# Designing a minibinder against a DUF2199 domain-containing protein

The target was a DUF2199 domain-containing protein from unclassified *Polaromonas*, and the binder was a 72-residue minibinder. No laboratory measurement stands behind these notes: the structures and the outcomes were all computed.

Target sequence: MPYQCAHCGNTHDELPRYFMWNAPETDRGRVIDVEEDSKSMCHAADNQFFVHCEIELPLAETEGDPLGCICWVEVSQSDYQRLLHFRENEDSTPDYADWVEGKLANPVQGVAHSYGTRVKFEVIKGDPTPYIKWVAPGTAVAAILASGVSMDFWHDVAAGRLRP

Starting binder sequence: RFFSFDEEFDALSDDSLNDFDDFRVMLSDFMGDGYDDDEARALYAAFRNMVENDGLPALDAFFKLKRELRAQ

Predicted structure:
């Protein structure tokens, strides 16, 4: 359904609800060269290890209509290796007991200074894109998750990202 | 140096969920490869019910389905 933008006055087609980063980046926005070890898991030559995760931003005005970001999370080598072993034995093991901590290797769209935010994600059997369940307090990402986001925020993220 | 996001960054589209073949790709990418054909068809039916009977946009229905599976 077309959406008339209050900020620019143009009519847009239906706004996208989910965005995805295809590769992790440096803090300057440069794509990191990686090698895939498993679906949604990759590493770089400089002893960096990444997991593709999902974070959803609740909309304050509506129930159940989040803005989603699928982004890479840098994790420690030891956590990365444990996760790979867990995935190799999925059928025979209980659920992974501990959340895994890492830091965002991509920004969250529309959230300034979000790169490198400390996060934790829940590991679930068979899920290639784990859900981020915890974000470090006092960060811009934590503030947005606590308050929810507005339709103005939604418009800025979605409309700005649809243009080449 | 400033890098553009438009090559490494995608907006997901409802067009990624137009039919069962599209759904199967999304299932593999976001829920995993552990679903045989019968299981994938059952999930697709649940997804279609959300879109057709609950009135959800396709991406909302898909990620709601994922959230439900992850909550079990």
């Amino acid at each position: 359904m077309p959406y008339q933008c209050a900020h620019c006055g143009n009519t847009h087609d239906e706004l996208p609800r989910y965005f995805m980063w295809n590769a992790p980046e440096t803090d300057r926005g440069r794509v990191i060269d990686v090698e895939e070890d498993s679906k949604s898991m990759c590493h770089a030559a400089d002893n960096q290890f990444f997991v593709h995760c999902e974070i959803e931003l609740p909309l304050a005005e509506t129930e159940g209509d989040p803005l989603g970001c699928i982004c890479w999370v840098e994790v420690s080598q030891s956590d990365y290796q444990r996760l790979l072993h867990f995935r190799e034995n999925e059928d025979s093991t209980p659920d992974y007991a501990d959340w895994v901590e890492g830091k965002l290797a991509n920004p969250v769209q529309g959230v300034a200074h979000s790169y490198g935010t400390r996060v934790k994600f829940e590991v679930i059997k068979g899920d290639p894109t784990p859900y981020i369940k915890w974000v470090a307090p006092g960060t811009a990402v934590a503030a947005i998750l606590a308050s929810g986001v507005s339709m103005d925020f939604w418009h800025d993220v979605a409309a700005g990202r649809l243009r080449p | 140096r400033f890098f553009s996001f438009d090559e490494e960054f995608d907006a997901l589209s409802d067009d990624s969920l137009n039919d069962f073949d599209d759904f199967r790709v999304m299932l593999s990418d976001f829920m995993g490869d552990g679903y045989d054909d019968d299981e994938a068809r059952a999930l697709y039916a649940a997804f279609r019910n959300m879109v057709e009977n609950d009135g959800l946009p396709a991406l909302d229905a898909f990620f709601k389905l994922k959230r439900e599976l992850r909550a079990q």

## The site

The target's site combined a greasy patch with many charges. Its strands offered Y18, F19, M20, W21 and I70, with the acids E36, E54 and E56 nearby. The surrounding loops added D65 and D127, and also the basic residues R17 and K39.

The starting binder met this surface in two ways. Its first strand and the flanking loops ran along the target's Y18, M20 and N22, bonding backbone to backbone, while F9 covered F19, M20 and W21. Its helices supplied side chains: F30 and F63 for the greasy patch, K66, R67 and R70 for the acids, D60 for R17 and D29 for K39.

Below, each mutant is compared with the reference, meaning the best design so far. Mutations made together were judged together.

## D14W + F63Q

If D14W + F63Q went ahead, the reference was predicted to remain by far the better binder, so it stayed. In the reference, D14 sat in a loop uncomfortably close to the target's E14, acid facing acid. F63, on helix 3, packed against the target's Y18 and E54. The mutant could not be placed reliably, so its new contacts are unknown. One plausible reason is that polar glutamine was a poor substitute for phenylalanine's aromatic surface.

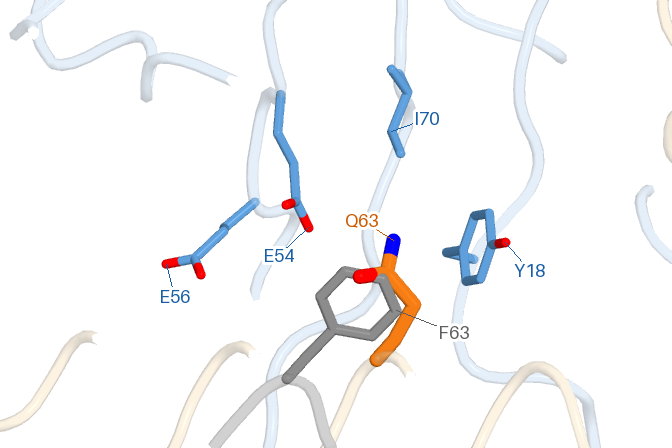
Close-up of F63Q, with the old side chain in gray, the new one in orange and the target's Y18, E54, E56 and I70 in blue. Dashes in these pictures mark polar contacts in a single prediction; the text counts only contacts that most of the models share.

## M31I + K66R

M31I + K66R was worth a look because it was predicted to impair binding severely; the reference was kept. M31, on helix 1, only brushed the target's G126, D127 and P128. K66, on helix 3, did much more: it made salt bridges with E54 and D127 and hydrogen bonds to T129, both side chain and backbone. Arginine keeps the positive charge, so charge alone does not explain the drop, and the model gave no dependable pose to consult.

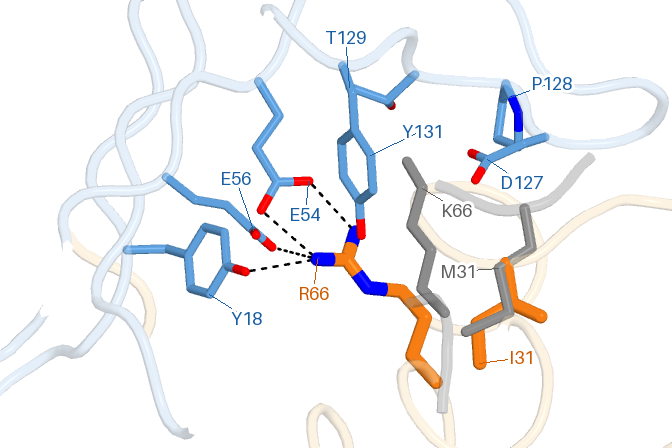
Close-up of K66R and M31I near the target's Y18, E54, E56, D127, P128, T129 and Y131.

## D60N + R67V

Applied to this binder, D60N + R67V was predicted to be detrimental to binding, and the reference stood. Both residues lay on helix 3 and both had made salt bridges, D60 with the target's R17 and R67 with its E56. Asparagine and valine are uncharged, so the likely cost was the loss of these opposite-charge pairings. Without a trustworthy pose, the two losses could not be weighed separately.

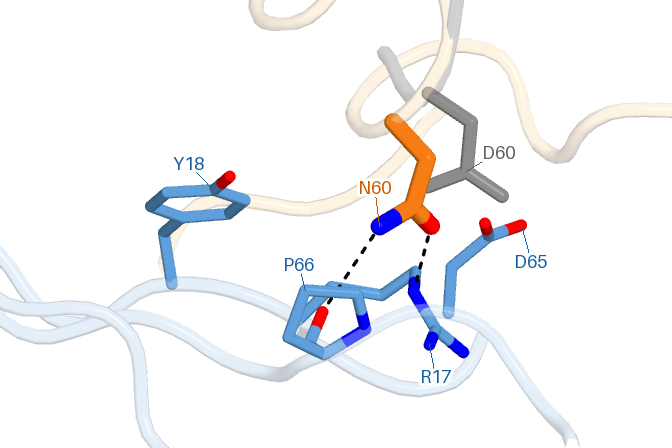
Close-up of D60N near the target's R17, Y18, D65 and P66.

## F3Y + F30M + K66R

After F3Y + F30M + K66R, the binder was predicted to bind far more loosely, and the reference was retained. F3 had no steady contact to lose. F30, on helix 1, had packed on the target's I70 and T129, with its backbone also bonded to T129, while K66 held E54, D127 and T129. Methionine is greasy but not aromatic, which may have suited the F30 position less well. The mutant's position on the target was too uncertain to test that idea.

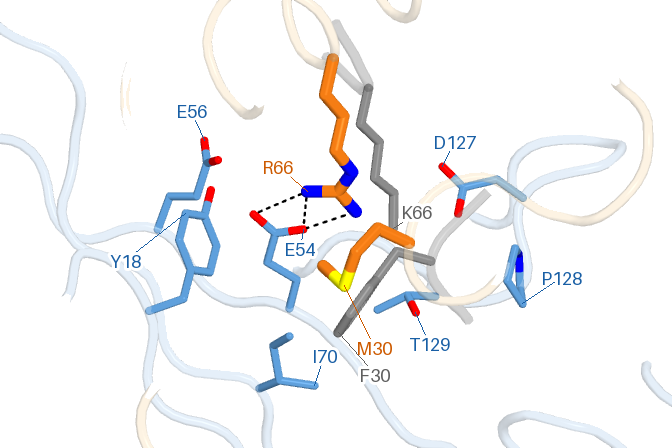
Close-up of F30M and K66R near the target's Y18, E54, E56, I70, D127, P128 and T129.

## D29Y + R67E

The D29Y + R67E mutant was set against the reference, and its predicted binding was found to be far inferior; the reference did not change. D29, on helix 1, had paired with the target's K39, and R67 with its E56. R67E put an acid where a base had faced an acid, so repulsion probably contributed. How much D29Y mattered cannot be told, as no reliable pose emerged.

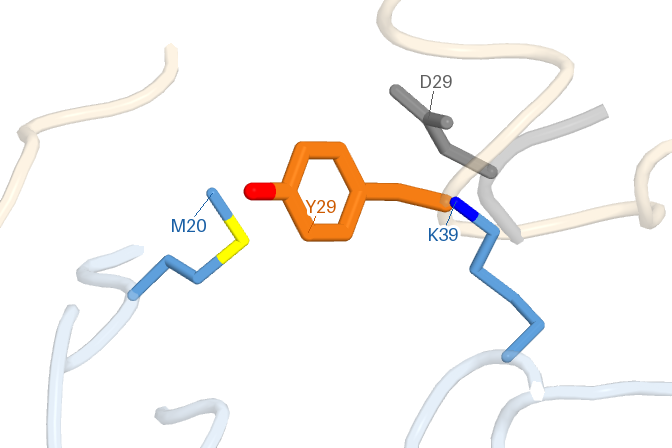
Close-up of D29Y near the target's M20 and K39.

## F5M + G32L + K66R

The predictions placed F5M + G32L + K66R far below the reference, which was kept. F5 lay in the N-terminal loop without a steady contact, and G32, in the loop after helix 1, only grazed the target's G126 and P128. K66 was the one substantial contact among the three, reaching E54, D127 and T129. The binding mode was again unresolved, and the old contacts do not show why a basic-for-basic exchange should belong to so poor a mutant.

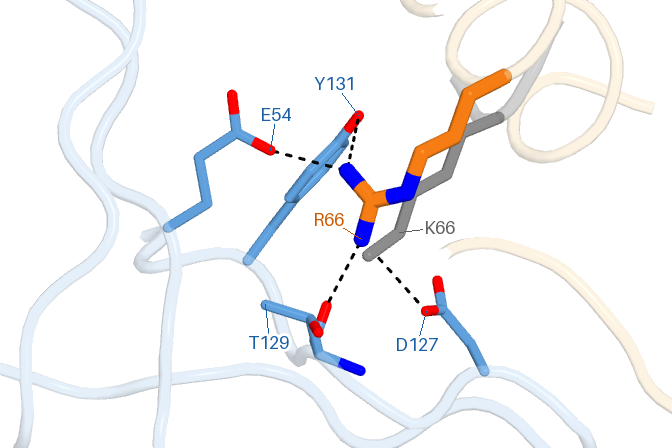
Close-up of K66R near the target's E54, D127, T129 and Y131.

## F3Y + F5D + M31F

If F3Y + F5D + M31F went ahead, the reference was predicted to stay the better binder, so none of the three was adopted. This mutant did receive a usable pose, though a shifted one. Y3 packed on the target's N22 and W72, D5 still touched nothing steadily, and F31 still only skimmed G126 and P128. Elsewhere, F63 reached I70 and K64 paired with D65, but D10 lost its hydrogen bond to N22, A11 its packing on P16 and L12 its packing on Y18. With gains and losses mixed, the contacts do not settle the cause.

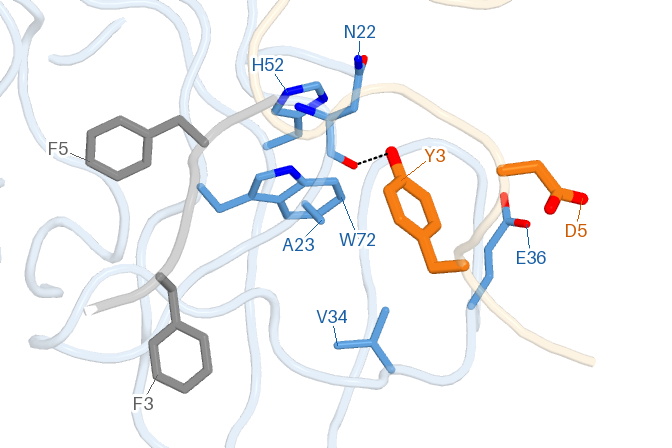
Close-up of F3Y and F5D, with the old binder laid onto the new pose, near the target's N22, A23, V34, E36, H52 and W72.

## E8P + D29Q + M31I

E8P + D29Q + M31I was worth a look because it was predicted to improve binding, and it became the new reference. P8 kept E8's backbone pairing with the target's N22 and its packing on V31. Q29 gave up the salt bridge with K39 for light contact around K39, S40, P128 and T129, and I31 brushed the same residues as M31. Away from the mutations, R1 formed a salt bridge with E36, and F2 and F3 packed on M20, while D10 lost its bond to N22. The new R1–E36 charge pairing may have helped, but no single mutation can claim the gain.

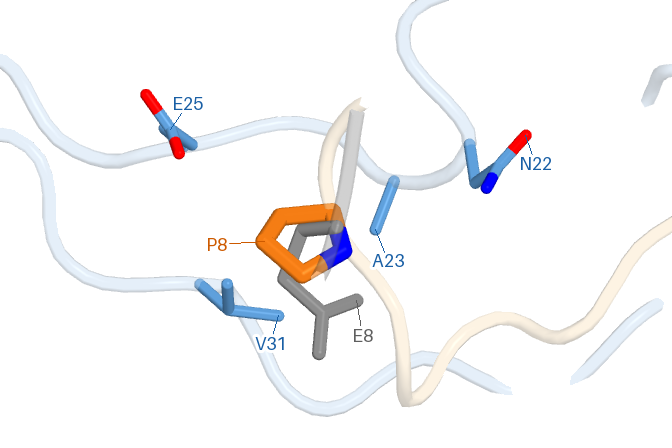
Close-up of E8P near the target's N22, A23, E25 and V31.

## R1N + F63N

Applied to this binder, R1N + F63N was predicted to be strongly detrimental to binding, and the reference stayed. R1, at the binder's N-terminus, had packed on and paired with the target's E36. F63 now covered I70 as well as Y18 and E54. Asparagine carries neither arginine's charge nor phenylalanine's greasy bulk, so both changes plausibly hurt. The mutant had no dependable pose to show which hurt more.

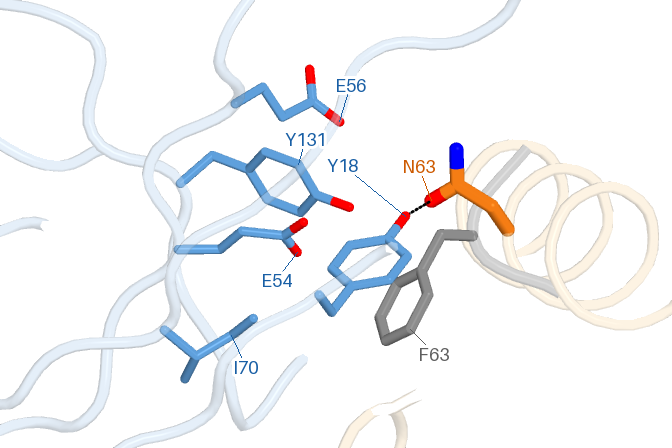
Close-up of F63N near the target's Y18, E54, E56, I70 and Y131.

## R1T + A11W + D60Y

After R1T + A11W + D60Y, the binder was predicted to bind more loosely, and the reference held. T1 still packed on the target's E36 but lost the salt bridge. W11, on strand 1, spread from P16 and F19 onto Y18, W154, V157 and A158. Y60 packed on R17 and hydrogen-bonded to D65, yet lost the salt bridge with R17. F5 also lost its packing on E36, C42 and W72. The two missing charge pairings may have outweighed the tryptophan's larger contact area.

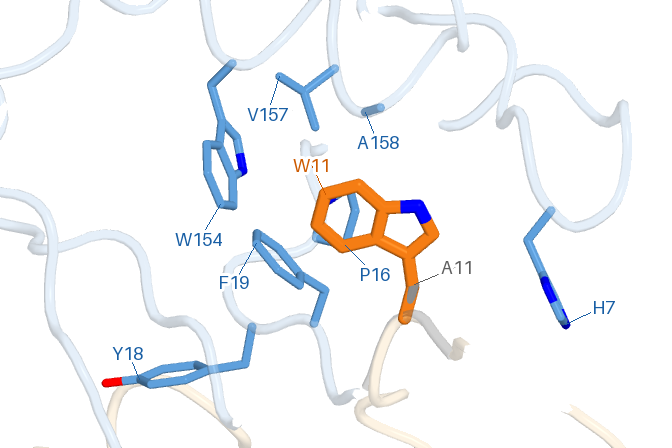
Close-up of A11W near the target's H7, P16, Y18, F19, W154, V157 and A158.

## L59I + K64R

The L59I + K64R mutant was set against the reference, and its predicted binding was found to be superior, so both mutations were carried forward. Both positions were on helix 3. L59 had barely reached the target's Y18, whereas I59 packed on it. K64 had hovered near D65, whereas R64 formed a salt bridge with it. A greasy contact and a charge pairing were both firmed up, which plausibly accounts for the gain, though not for each mutation's share.

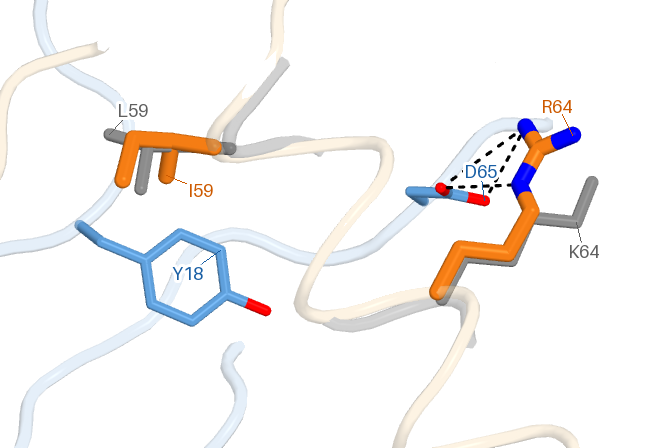
Close-up of K64R and L59I near the target's Y18 and D65.

## D10R + R70Y

The predictions placed D10R + R70Y above the reference, and it took over that role. On strand 1, R10 kept the backbone pairing with the target's M20 and packed its side chain there, giving up D10's hydrogen bond to N22. Near the end of helix 3, R70 had paired with D127 and packed on D127 and Y131. Y70 instead packed on I124, G126 and D127, and its side chain hydrogen-bonded to the backbone of G126 and D127. Nearby, Q72 gained a hydrogen bond to E122 and packing on Y131. Tyrosine's mix of aromatic surface and polar hydroxyl probably suited this loop, but D10R may have contributed too.

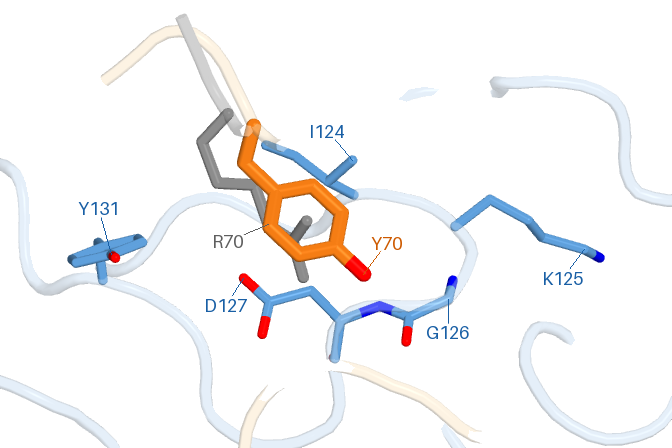
Close-up of R70Y near the target's I124, K125, G126, D127 and Y131.

## E7D + Y70H

If E7D + Y70H went ahead, the reference was predicted to remain the better binder, so it was kept. D7 preserved the backbone hydrogen bond to the target's N22. H70 packed only on D127, losing I124, G126 and both hydrogen bonds to the loop's backbone. Q72 also let go of E122, Y131 and K133. Histidine's smaller ring probably filled tyrosine's place less well.

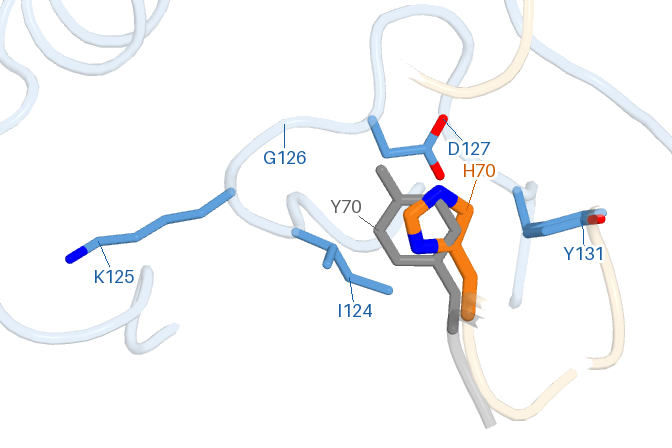
Close-up of Y70H near the target's I124, K125, G126, D127 and Y131.

## F5L + E7Q

F5L + E7Q was worth a look because it was not predicted to move binding appreciably; the reference was left unchanged. F5 had packed on the target's A23, V34, E36, C42 and W72, but L5 made no steady contact. F3 also lost M20, N22 and H52. Q7 kept the backbone bond to N22. So many lost contacts would suggest a penalty, and the model does not show what offset them.

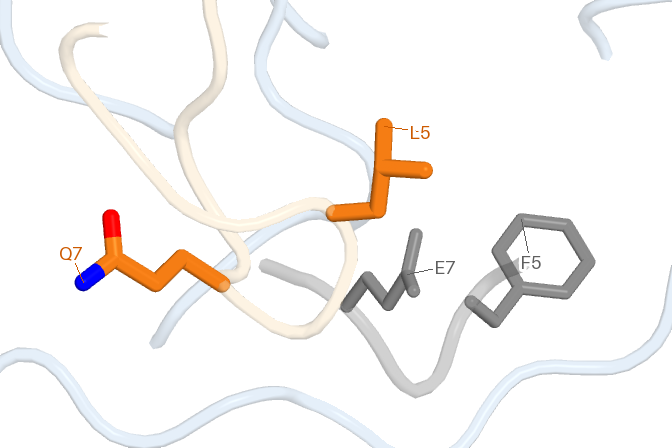
Close-up of F5L and E7Q, with the old binder laid onto the new pose and no target residue close enough to be drawn.

## R10D + K66L

Applied to this binder, R10D + K66L was predicted to be severely detrimental to binding, and the reference stayed. R10 had packed on the target's M20. K66 had packed on E54 and Y131, paired with E54 and D127, and hydrogen-bonded to T129. Leucine can make neither salt bridges nor side-chain hydrogen bonds, a likely part of the loss. The pose was too unsure to judge R10D's share.

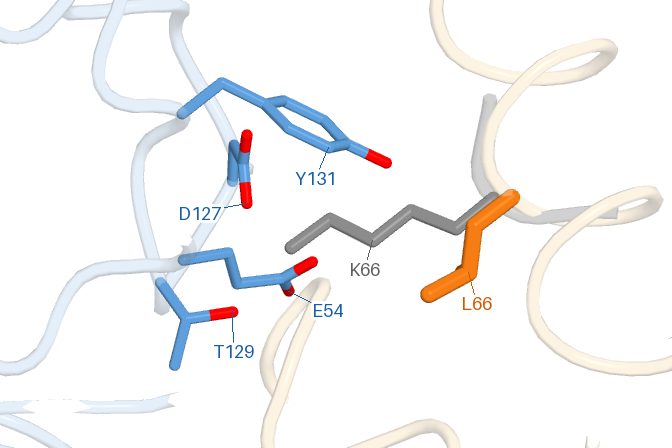
Close-up of K66L, with the mutant laid onto the earlier design's pose, near the target's E54, D127, T129 and Y131.

## L12P + F30Y + D60L

After L12P + F30Y + D60L, the binder was predicted to bind far more loosely, and the reference remained. L12 had paired its backbone with the target's Y18 and packed on Y18 and M20. F30 had packed on M20, I70 and T129, and D60 had paired with R17. Uncharged leucine could not keep that last pairing, which may be one cost among several. No credible pose was available to separate them.

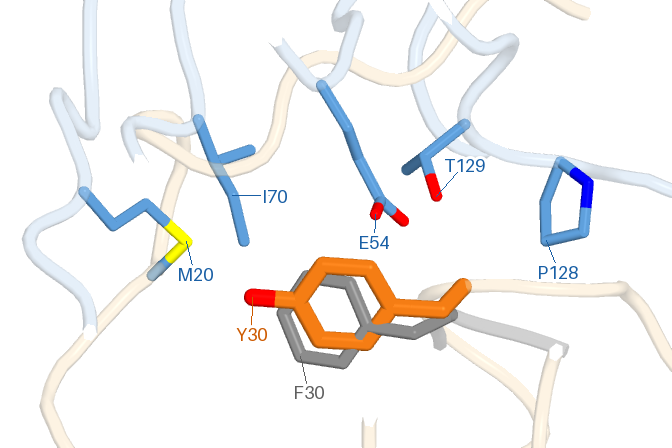
Close-up of F30Y, with the mutant laid onto the earlier design's pose, near the target's M20, E54, I70, P128 and T129.

## F63K + R67K + Q72H

The F63K + R67K + Q72H mutant was set against the reference, and its predicted binding was found to be far inferior, so nothing was carried forward. K63 still packed on the target's Y18 and bonded to the backbone of P66, but lost E54 and I70. K67 kept its salt bridge with E56 but lost the one with D65 and the hydrogen bond to Y18. H72 made no steady contact. K66, though unmutated, lost its salt bridge with E54. The shrunken greasy contact at position 63 probably mattered, alongside the other losses.

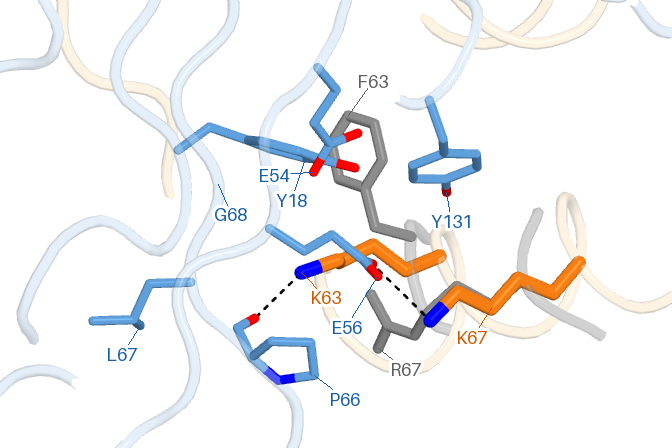
Close-up of F63K and R67K near the target's Y18, E54, E56, P66, L67, G68 and Y131.

## K66H + Y70H

The predictions placed K66H + Y70H far below the reference, which stayed in place. H66 hydrogen-bonded to the target's D127 and Y131 but lost both salt bridges and the bonds to T129. H70 again packed only on D127, without tyrosine's bonds to the loop's backbone. F5 lost E36, and Q72 lost E122. The likeliest reason is that the histidines replaced only part of what lysine and tyrosine had held.

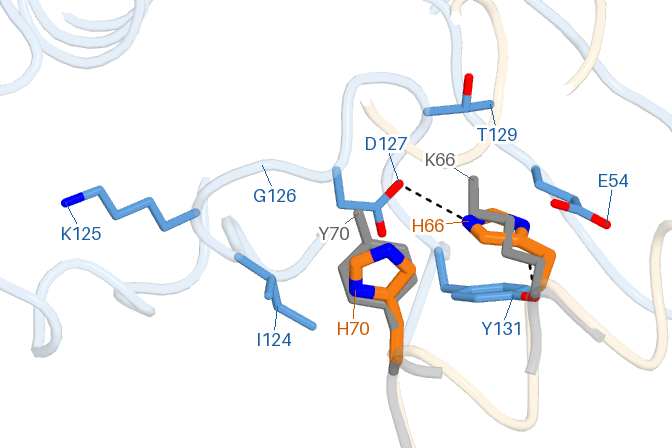
Close-up of K66H and Y70H near the target's E54, I124, K125, G126, D127, T129 and Y131.

## A45P + F63Y + Y70R

If A45P + F63Y + Y70R went ahead, the reference was predicted to remain by far the better binder, and so it did not change. A45, on helix 2, did not touch the target, but proline tends to disrupt helices, which may have harmed the binder's own fold. F63 had packed on the target's Y18, E54 and I70, and Y70 had held the loop at G126 and D127. With no reliable pose, the three effects could not be separated.

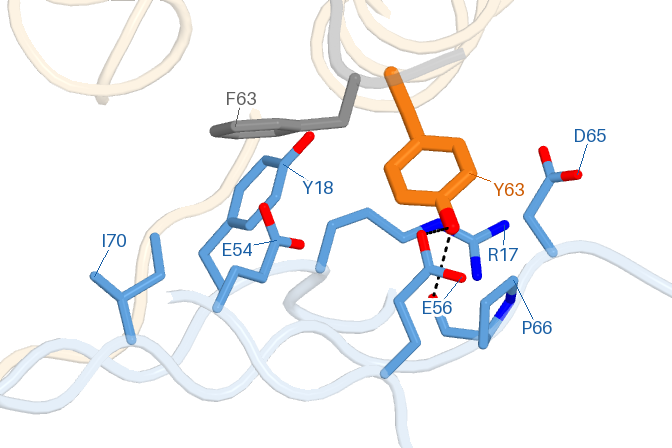
Close-up of F63Y near the target's R17, Y18, E54, E56, D65, P66 and I70.

## The best design

The overall best was the reference set by D10R + R70Y, which also carried E8P, D29Q, M31I, L59I and K64R. It was predicted to bind far better than the starting design.

Final binder sequence: RFFSFDEPFRALSDDSLNDFDDFRVMLSQFIGDGYDDDEARALYAAFRNMVENDGLPAIDAFFRLKRELYAQ

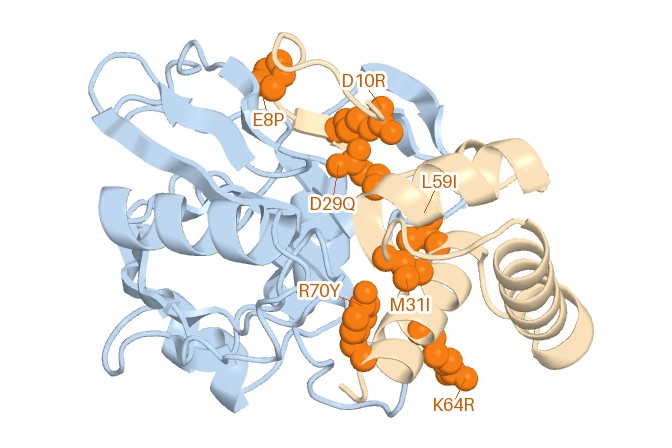
The whole final complex, with the target in pale blue, the binder in pale orange and the side chains that differ from the start as orange spheres.

## What this target wants from a binder

The predictions favored a helix 3 that matches the target's charges and covers its greasy patch. At position 66 they favored lysine, facing E54, D127 and T129: arginine, leucine and histidine all appeared in much weaker mutants, though never alone. Position 67 favored arginine near E56 and D65, and position 60 an acid opposite R17. K64R and L59I improved the design together, supporting a base near D65 and a greasy side chain on Y18.

Phenylalanine was favored at positions 63 and 30, over Y18 and I70. Every replacement tried there came in a far weaker mutant, even tyrosine, although other mutations were always present. At position 70, tyrosine suited the G126–D127 loop better than histidine appeared to, while its advantage over arginine was never tested alone.

Along the first strand and its flanking loops, the backbone pairings with Y18, M20 and N22 are worth preserving. Proline was tolerated at position 8 within an improved trio, but L12P appeared only in a much weaker one. An N-terminal arginine near E36 also looked useful.

Contact counts deserve caution. F5 touched many residues, yet F5L + E7Q was predicted to bind about as well, and D29Q gave up a salt bridge within an improved mutant. The predictions advise against placing acids opposite the target's acids, removing the charge at position 60 or trimming the aromatics at 30 and 63.